# Antibody Fv designs against a Gammaproteobacterial STAS domain protein

The target is a STAS domain-containing protein from Gammaproteobacteria, and the sequence below may be one domain of it. STAS domains are best known from bacterial proteins that regulate sigma factors. The binder is an antibody Fv, a heavy and a light variable domain. Both the structures and the rankings here are computed: they record how a prediction model sees each interface, and nothing was measured at the bench.

Target sequence: MFGNEWMTTHMAESITYQLEKFSDISKAESLHEKLESYLNDGVNVSIDASQVERIDTSAMQILLSLFATMEKQHMQYSISNPSEPFVKAASLLGVSEFLKLQH

Starting design: VH: EVQLVESGGGLVQPGGSLRLSCAASGFDIEYNPIHWVRQAPGKGLEWIGEINENFGITNVHEKFKDRFTISVDKAKNSAYLQMNSLRAEDTAVYYCTRWVRDQDNGELEVVWGQGTLVTVSS VL: DIQLTQSPSSLSASVGDRVTITCRASESVKKGKRNKLQWYQQKPGKAPKLLIYAASKLQSGVPSRFSGSGSGTDFTLTISSLQPEDFATYYCQQNYYGVTFGQGTKLEIK

Predicted complex (target, then binder):
Amino acid sequence: MFGNEWMTTHMAESITYQLEKFSDISKAESLHEKLESYLNDGVNVSIDASQVERIDTSAMQILLSLFATMEKQHMQYSISNPSEPFVKAASLLGVSEFLKLQH
Amino acid sequence: EVQLVESGGGLVQPGGSLRLSCAASGFDIEYNPIHWVRQAPGKGLEWIGEINENFGITNVHEKFKDRFTISVDKAKNSAYLQMNSLRAEDTAVYYCTRWVRDQDNGELEVVWGQGTLVTVSS
Amino acid sequence: DIQLTQSPSSLSASVGDRVTITCRASESVKKGKRNKLQWYQQKPGKAPKLLIYAASKLQSGVPSRFSGSGSGTDFTLTISSLQPEDFATYYCQQNYYGVTFGQGTKLEIK
């Protein structure tokens, strides 16, 4: 009760952020800056991974770092509608459970 | 173009029930929070609650949680406000609204429906 | 709930006047550097229209005569030179802890 009501109340602002088709190292800094701004502003984040055709380790590490920080701050995060390539990349890196992938 | 359209308002007797619909176009309601807000005639805005399917969250203000329920039908891209045990003070225009930050420019994007009138009168 | 108290509840002003409306929150609505406070304009029979978000950021398409200021618990909406189309009711709204609206300020032409 206490934790859920507290988190729900703080979650009045949220965003669904759509990842690009190709989430590679060339896009990593821009992705990091945008996601960090949401963290700093207290905005809960759902990552829409439905369009992802390729995601490399650098982009995946940014998501992992963001979600770890959001967890510590009692913010909500999720991966929504992950594409087959996204799921495969997460599986190969052994982070599917940490990312809360729902199949 | 993002739009929200409320429907289902009308005249209902005290103690009755009514279900309002909020049809969304231009975005997937499953991935976006929807809020319900009402405004009694000549009065201010009052938040009722929200639903955000992405996080499995449904919040209804304590004032309403025993009588009002918010839900989503993904196939129809619509949200619903189920109102039970209606009272005269529930007479109001009911709005659905979407408040999200644009992922590219960081602006708060706000869309309101035009509202649907509910009148509770014997 | 975080209560928002607007002042004044109503006022009359003339075209060209400078108008200020205040909003006081019962507790801080600031997360980090972001004030989770918005200002809306509402005309009779219409849905509210967003003017200002994050206390001071002007929404696209809103005239620059509108401005917002304040932080934490005390906020102000300013209209620098009142125009005929500005006669409306104004609401502040917070989304830091739940969602609440101020009681509204009705701005009428004198």

Residues are numbered sequentially along each chain as shown, not by an antibody scheme.

## The site and the starting design

The modelled site combines an exposed loop around target His10 to Ala12, neighbouring strands, and a helical stretch that includes target Lys34, Tyr38 and Asp41. It offers acidic groups (Glu13, Asp41), small polar side chains (Thr16, Ser46, Ser80) and greasier patches (Met11, Val45, Tyr77).

In the starting design, heavy Phe55 in CDR-H2 lay across target Met11, Val45 and Tyr77, while heavy Asn54 hydrogen-bonded to Ser46. Heavy Arg101 in CDR-H3 formed salt bridges with Glu13 and Asp41. Light Arg34 and Lys36 in CDR-L1 paired with Glu13. This design was the first running best.

## Heavy Ile57→Leu with light Asn95→Leu

This pair of substitutions, one in CDR-H2 and one in CDR-L3, outperformed the starting design in silico and became the running best. Heavy Ile57 had rested on target Met11 and Gln76, and Leu57 held no steady contact. Light Asn95 had only grazed Ala12 and Glu13, whereas Leu95 packed against both. A nonpolar side chain probably suits Ala12 better, though the two changes were not separated.

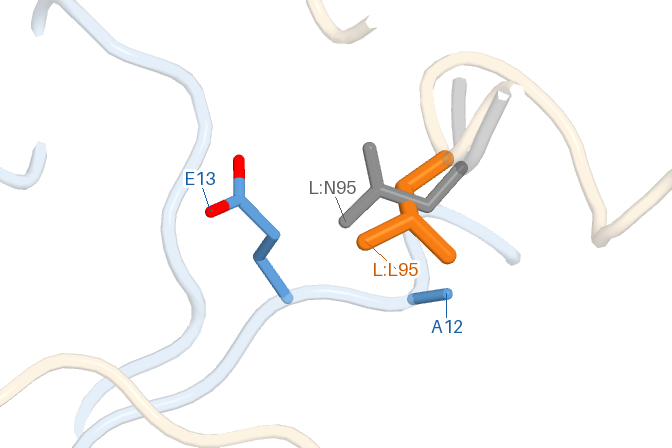
Light Asn95→Leu beside target Ala12 and Glu13, with the old side chain in gray, the new one in orange and the target's residues in blue. These views use one predicted model apiece and draw its polar contacts as dashes; the text counts only contacts that most of the models share.

## Heavy Pro33→Leu with heavy Arg101→Lys

With these substitutions in CDR-H1 and CDR-H3, the design ranked far worse, and the running best stayed in place. Leu33 gained packing against target Ala12. Arg101 had formed a salt bridge with Asp41, packed on Ile15 and Val43, and shared a backbone hydrogen bond with Ser14; Lys101 kept none of these and leaned on Tyr38 instead. Both side chains are positively charged, so charge alone does not account for the drop, and the pair leaves the blame undivided.

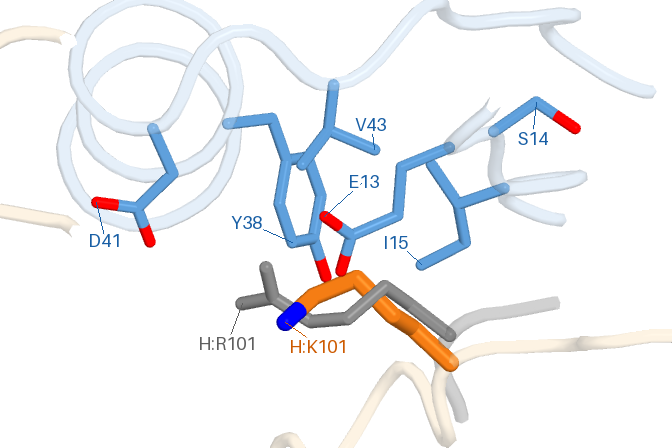
Heavy Arg101→Lys near target Ser14, Ile15, Tyr38 and Asp41.

## Heavy Tyr31→Trp with light Lys31→Gln

Predicted affinity fell when these CDR-H1 and CDR-L1 substitutions were combined, so neither was kept. Heavy Trp31 still packed against target Ser80 and Asn81 but lost the backbone hydrogen bond to Thr16. Light Gln31 stayed against Asp41 and Gly42 and let go of Met11. Losing a positive charge beside Asp41 may have contributed, but the heavy-chain change could equally be responsible.

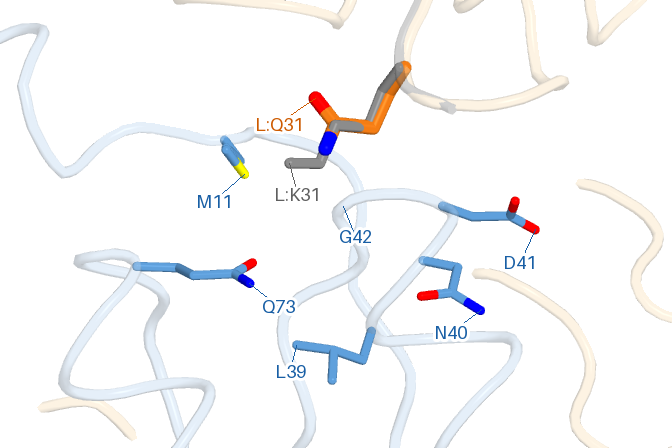
Light Lys31→Gln near target Met11, Asp41 and Gly42.

## Heavy Tyr31→Leu

Changed alone, this CDR-H1 position gave a design predicted to bind better, and Leu31 was carried forward in the new running best. Tyr31 had packed against target Ser80 and Asn81. Leu31 gave up that packing and kept the backbone hydrogen bond to Thr16, while neighbouring heavy Asn54 exchanged a hydrogen bond to Ser46 for one to Ser80. One inference is that a bulky aromatic ring gains little against such polar residues.

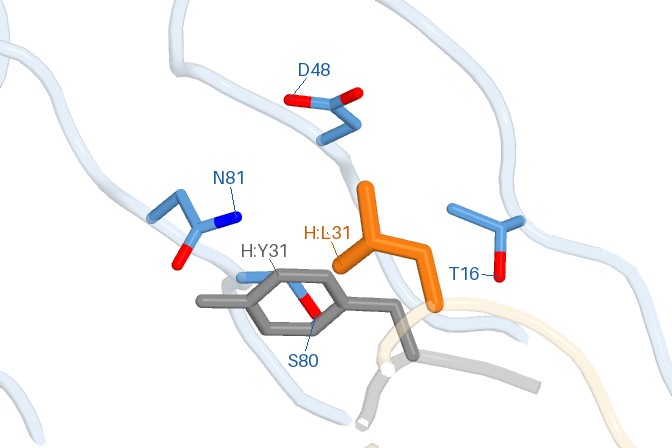
Heavy Tyr31→Leu near target Thr16, Ser80 and Asn81.

## Light Tyr97→Gly

Predicted binding was essentially unchanged by this CDR-L3 substitution, and the running best stood. Tyr97 had packed along target Thr8, Thr9, His10 and Met11; Gly97 only skimmed Thr9 and His10. Elsewhere, light Leu95 gained a backbone hydrogen bond with Ala12 and light Lys31 gained one to Gln73, which may have offset the lost surface.

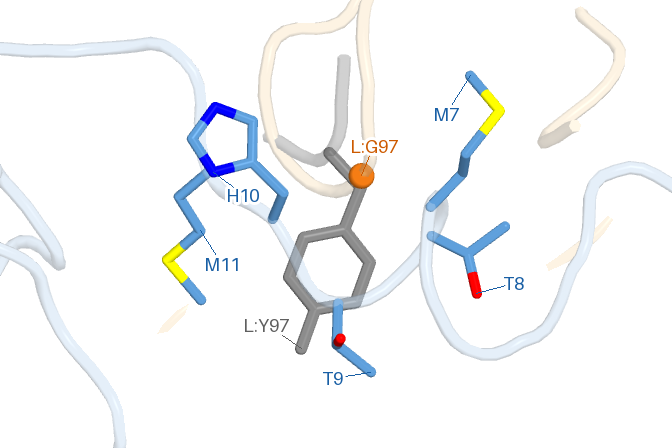
Light Tyr97→Gly near target Thr8, Thr9, His10 and Met11.

## Heavy Asn52→Arg with heavy Thr58→Ser

These two CDR-H2 substitutions left the design level with the running best, which was retained. Asn52 had hydrogen-bonded to target Ser14. The longer Arg52 reached the backbone of Met11 and Ala12 and the side chain of Gln76. Position 58 had no steady target contact before or after. The new bonds came with losses nearby, as Asn54 let go of Ser80 and Phe55 of Ser78, which could explain the even result.

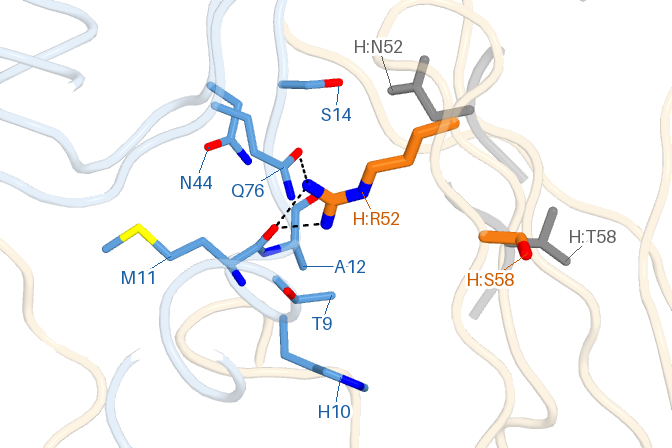
Heavy Asn52→Arg and Thr58→Ser near target Met11, Ala12, Ser14 and Gln76.

## Heavy Leu108→Ile with light Tyr97→Arg

No real shift in predicted binding followed from this pair, in CDR-H3 and CDR-L3, and the running best did not change. Heavy position 108 touched target Glu13 only lightly with either residue. Light Arg97 kept packing against Thr9 but lost Thr8, His10 and Met11. As with glycine at this position, shedding much of the tyrosine's contact carried no visible penalty.

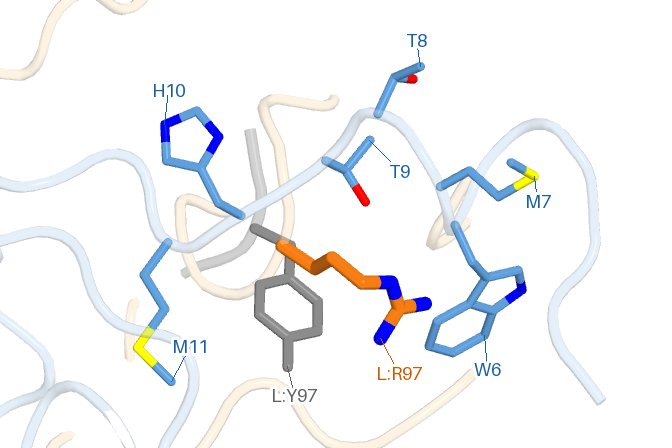
Light Tyr97→Arg near target Thr8, Thr9, His10 and Met11.

## Heavy Asn59→Gly

This CDR-H2 substitution ranked about the same as the running best and was not adopted. Asn59 had packed against target Met7, while Gly59 merely brushed Trp6. A polar side chain probably gains little from a greasy methionine, so its removal would cost little.

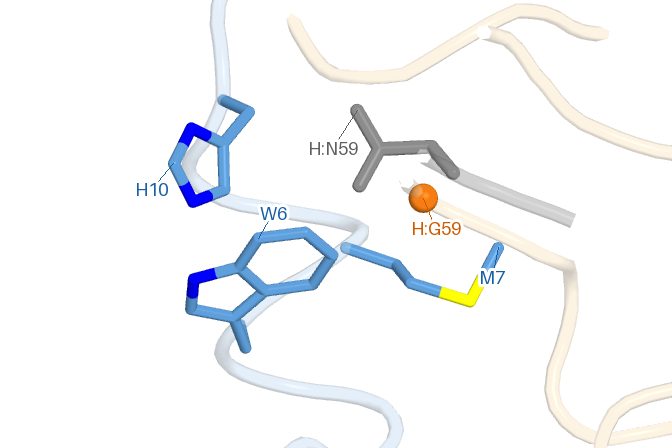
Heavy Asn59→Gly near target Trp6, Met7 and His10.

## Heavy Asn54→Thr with heavy Phe55→Tyr

The design carrying these adjacent CDR-H2 substitutions underperformed in silico, and the running best held. Thr54 kept its packing on target Ser46 and its backbone hydrogen bond to Ser78 but lost the hydrogen bonds to Thr16 and Ser80. Tyr55 preserved all of the phenylalanine's packing and added hydrogen bonds to the backbone of Asn44, Val45 and Ser46. The lost Asn54 bonds are a plausible cause, but the pair cannot settle it.

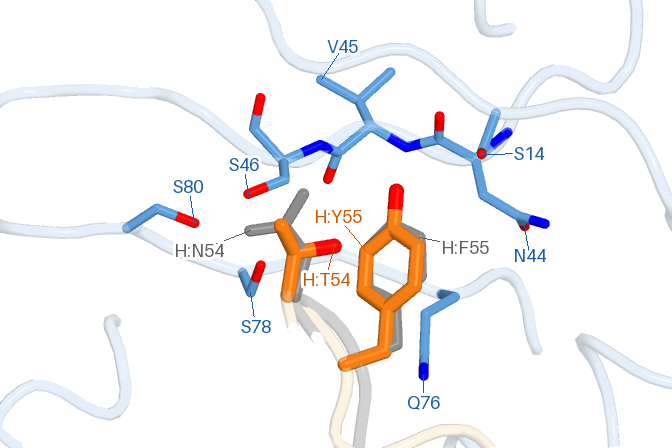
Heavy Asn54→Thr and Phe55→Tyr near target Val45, Ser46, Ser78 and Ser80.

## Light Arg34→Ile with light Tyr96→Lys

Together, these substitutions in CDR-L1 and CDR-L3 ranked far worse than the running best and were dropped. Ile34 still packed against target Asp41, but without the arginine's positive charge, a likely handicap next to an acid. Lys96 lost the light contact that Tyr96 had made with His10, Met11 and Ala12. Light Lys31 also came away from Asp41 and Gly42. How much each change cost is unknown.

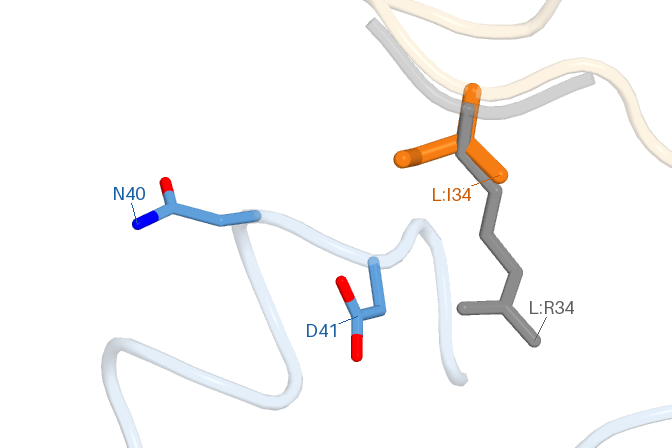
Light Arg34→Ile near target Asn40 and Asp41, with the old binder laid onto the new pose.

## Heavy Phe55→Gly with light Leu95→Met

Predicted affinity fell sharply with this CDR-H2 and CDR-L3 pair, and the running best remained. Phe55 had covered a broad patch including target Val45, Ser46, Gln76 and Tyr77; Gly55 retained only a faint touch on Ser78. Light Met95 actually packed more firmly on Ala12 and Glu13. The loss of the large aromatic surface is the likelier cause, although the substitutions were tested together.

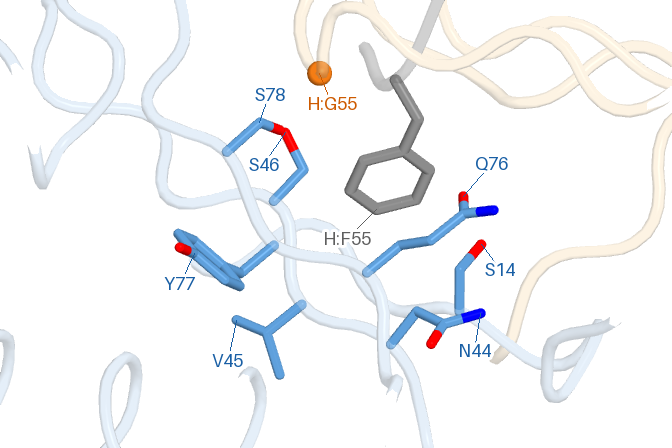
Heavy Phe55→Gly near target Val45, Ser46, Gln76 and Tyr77.

## Heavy Asn54→Arg

On its own, this CDR-H2 substitution was predicted to bind worse, so Asn54 stayed in the running best. Arg54 held on to target Thr16 and Ser46, lost the hydrogen bond to Ser80, and added bonds to Ser14 and the backbone of Ile15. Nearby, heavy Asn52 lost its bond to Ser14. The contact list looks no poorer overall and does not explain the result.

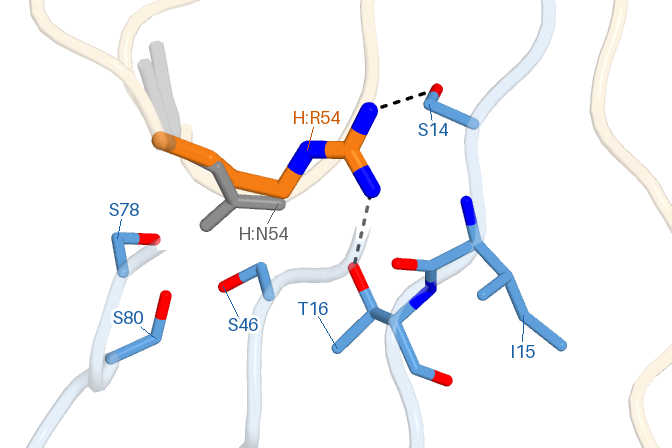
Heavy Asn54→Arg near target Ser14, Thr16, Ser46 and Ser80.

## Heavy Asn52→Arg with light Tyr96→Val

Pairing the CDR-H2 arginine with a new CDR-L3 substitution ranked better than the running best, and both changes were carried forward. Arg52 again hydrogen-bonded to target Gln76 and the backbone of Met11 and Ala12, and now packed on Ser14. Light Val96 shared a backbone hydrogen bond with Ala12, where Tyr96 had made only light contact. Arginine's extra reach probably helped, but this comparison does not divide the credit.

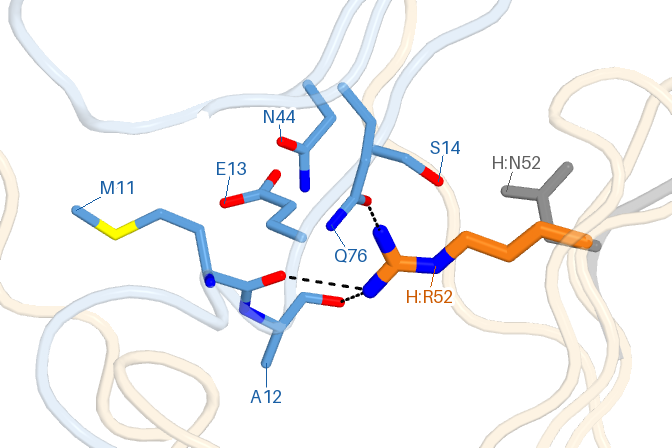
Heavy Asn52→Arg near target Met11, Ala12, Ser14 and Gln76.

## Heavy Asn54→Gly with light Tyr97→Asp

This combination in CDR-H2 and CDR-L3 ranked far worse, leaving the running best as it was. Gly54 lost the hydrogen bonds to target Thr16, Ser46, Ser78 and Ser80. Light Asp97 lost the packing on Met7 and Met11 that Tyr97 had provided. Glycine has no side chain to hydrogen-bond with, which probably hurt, while a charged aspartate is a poor match for methionines. The design does not show which mattered more.

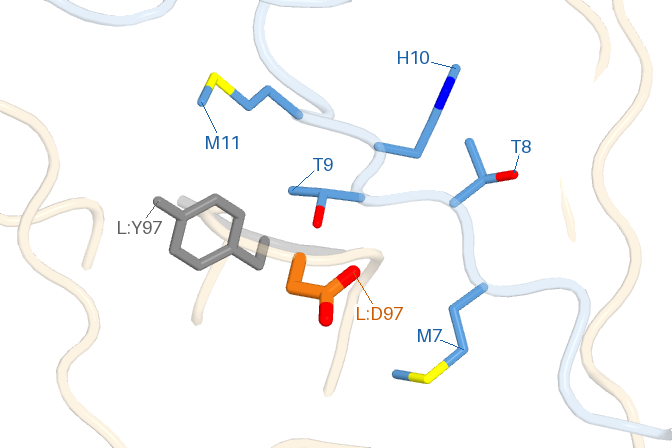
Light Tyr97→Asp near target Met7, His10 and Met11.

## Heavy Leu31→Tyr

Restoring the original CDR-H1 tyrosine reduced predicted binding, and Leu31 was kept. Tyr31 retained the leucine's contacts with target Thr16 and added packing and a hydrogen bond to Asn81. Even so, heavy Asn54 lost its bond to Ser80 and light Lys33 its backbone bond to Asp41. The tyrosine's own gains may have been outweighed by those losses.

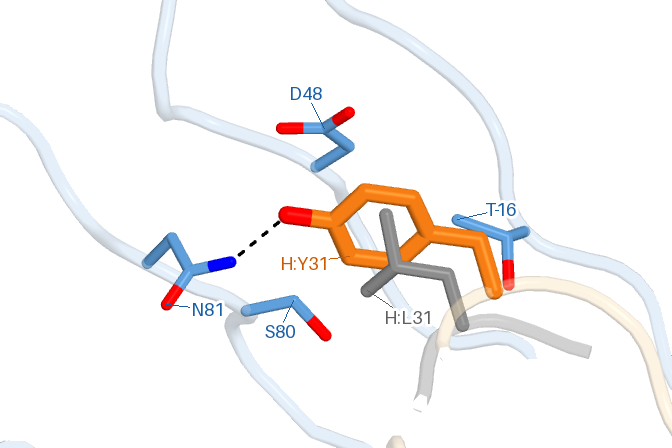
Heavy Leu31→Tyr near target Thr16, Ser80 and Asn81.

## Heavy Arg52→Asn

Reverting this CDR-H2 position alone also underperformed the running best in silico, so Arg52 stayed. Asn52 recovered the hydrogen bond to target Ser14 but lost those to Gln76 and the backbone of Met11 and Ala12. The shorter side chain probably could not span the same group of partners.

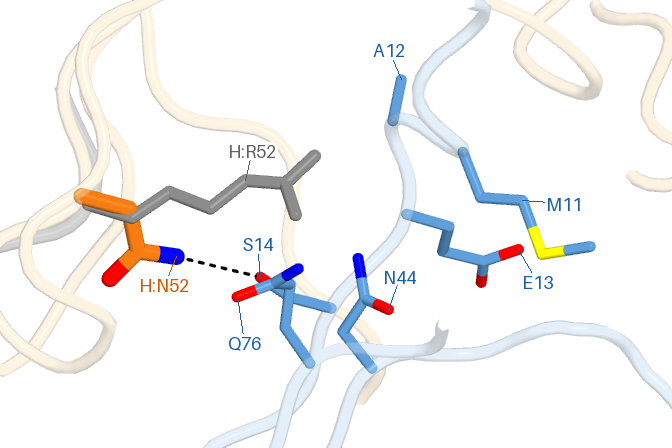
Heavy Arg52→Asn near target Met11, Ala12, Ser14 and Gln76.

## Heavy Glu50→Val with light Lys31→Asn

Predicted binding was worse with these CDR-H2 and CDR-L1 substitutions, and neither was adopted. Heavy Glu50 had barely met target Ala12, and Val50 made no steady contact. Light Asn31 still packed against Asp41 but lost Met11 and Gly42. A shorter, uncharged side chain probably suits this acidic corner less well, though Glu50→Val may have contributed.

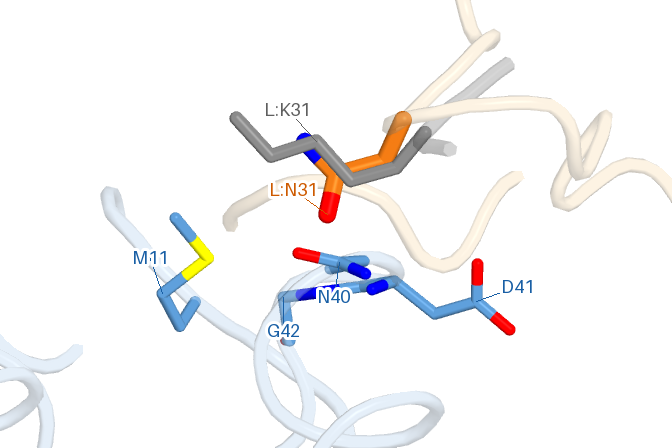
Light Lys31→Asn near target Met11, Asp41 and Gly42.

## The overall best

The overall best was the design carrying heavy Tyr31→Leu, Asn52→Arg and Ile57→Leu with light Asn95→Leu and Tyr96→Val. It ranked far better than the starting design, and its modelled interface was confident.

Final design: VH: EVQLVESGGGLVQPGGSLRLSCAASGFDIELNPIHWVRQAPGKGLEWIGEIRENFGLTNVHEKFKDRFTISVDKAKNSAYLQMNSLRAEDTAVYYCTRWVRDQDNGELEVVWGQGTLVTVSS VL: DIQLTQSPSSLSASVGDRVTITCRASESVKKGKRNKLQWYQQKPGKAPKLLIYAASKLQSGVPSRFSGSGSGTDFTLTISSLQPEDFATYYCQQLVYGVTFGQGTKLEIK

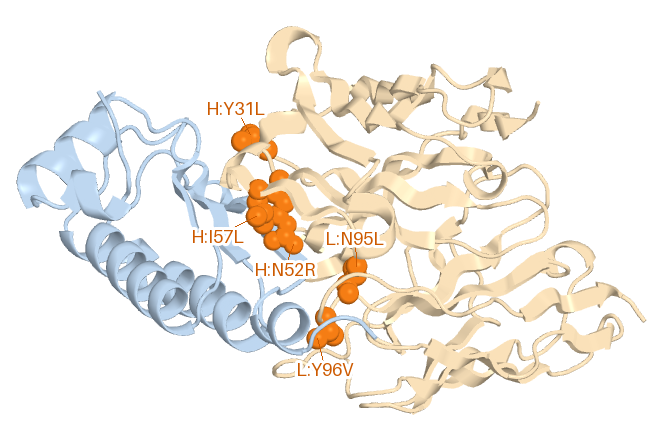
The whole final complex, with the target in pale blue, the binder in pale orange and the side chains that differ from the start as orange spheres.

## What this target wants from a binder

The predictions favored a CDR-H2 centred on heavy Phe55, Asn54 and Arg52. Position 55 seemed to need a large aromatic side chain, since glycine came with a steep drop; tyrosine kept the packing, but its paired test leaves its value open. Asn54 was the best residue tried at its position: arginine alone ranked worse, as did the pairs containing threonine or glycine. At 52, a long hydrogen-bonding arginine was favored in the final background, though it had made no difference in an earlier pair.

At heavy 31, leucine beat tyrosine in both direct comparisons, so an aromatic there is best avoided.

Around target Glu13 and Asp41, positive charge looked valuable. Heavy Arg101, light Arg34 and light Lys31 each ranked worse when replaced, always alongside another change. Lysine did not appear to be an adequate stand-in for Arg101.

In CDR-L3, small or medium nonpolar residues at light 95 and 96 accompanied improvements, but neither was isolated. Light 97 tolerated glycine and, in a pair, arginine; aspartate appeared only in a much weaker pair and is a doubtful choice. Heavy 59 also tolerated glycine, leaving room for change.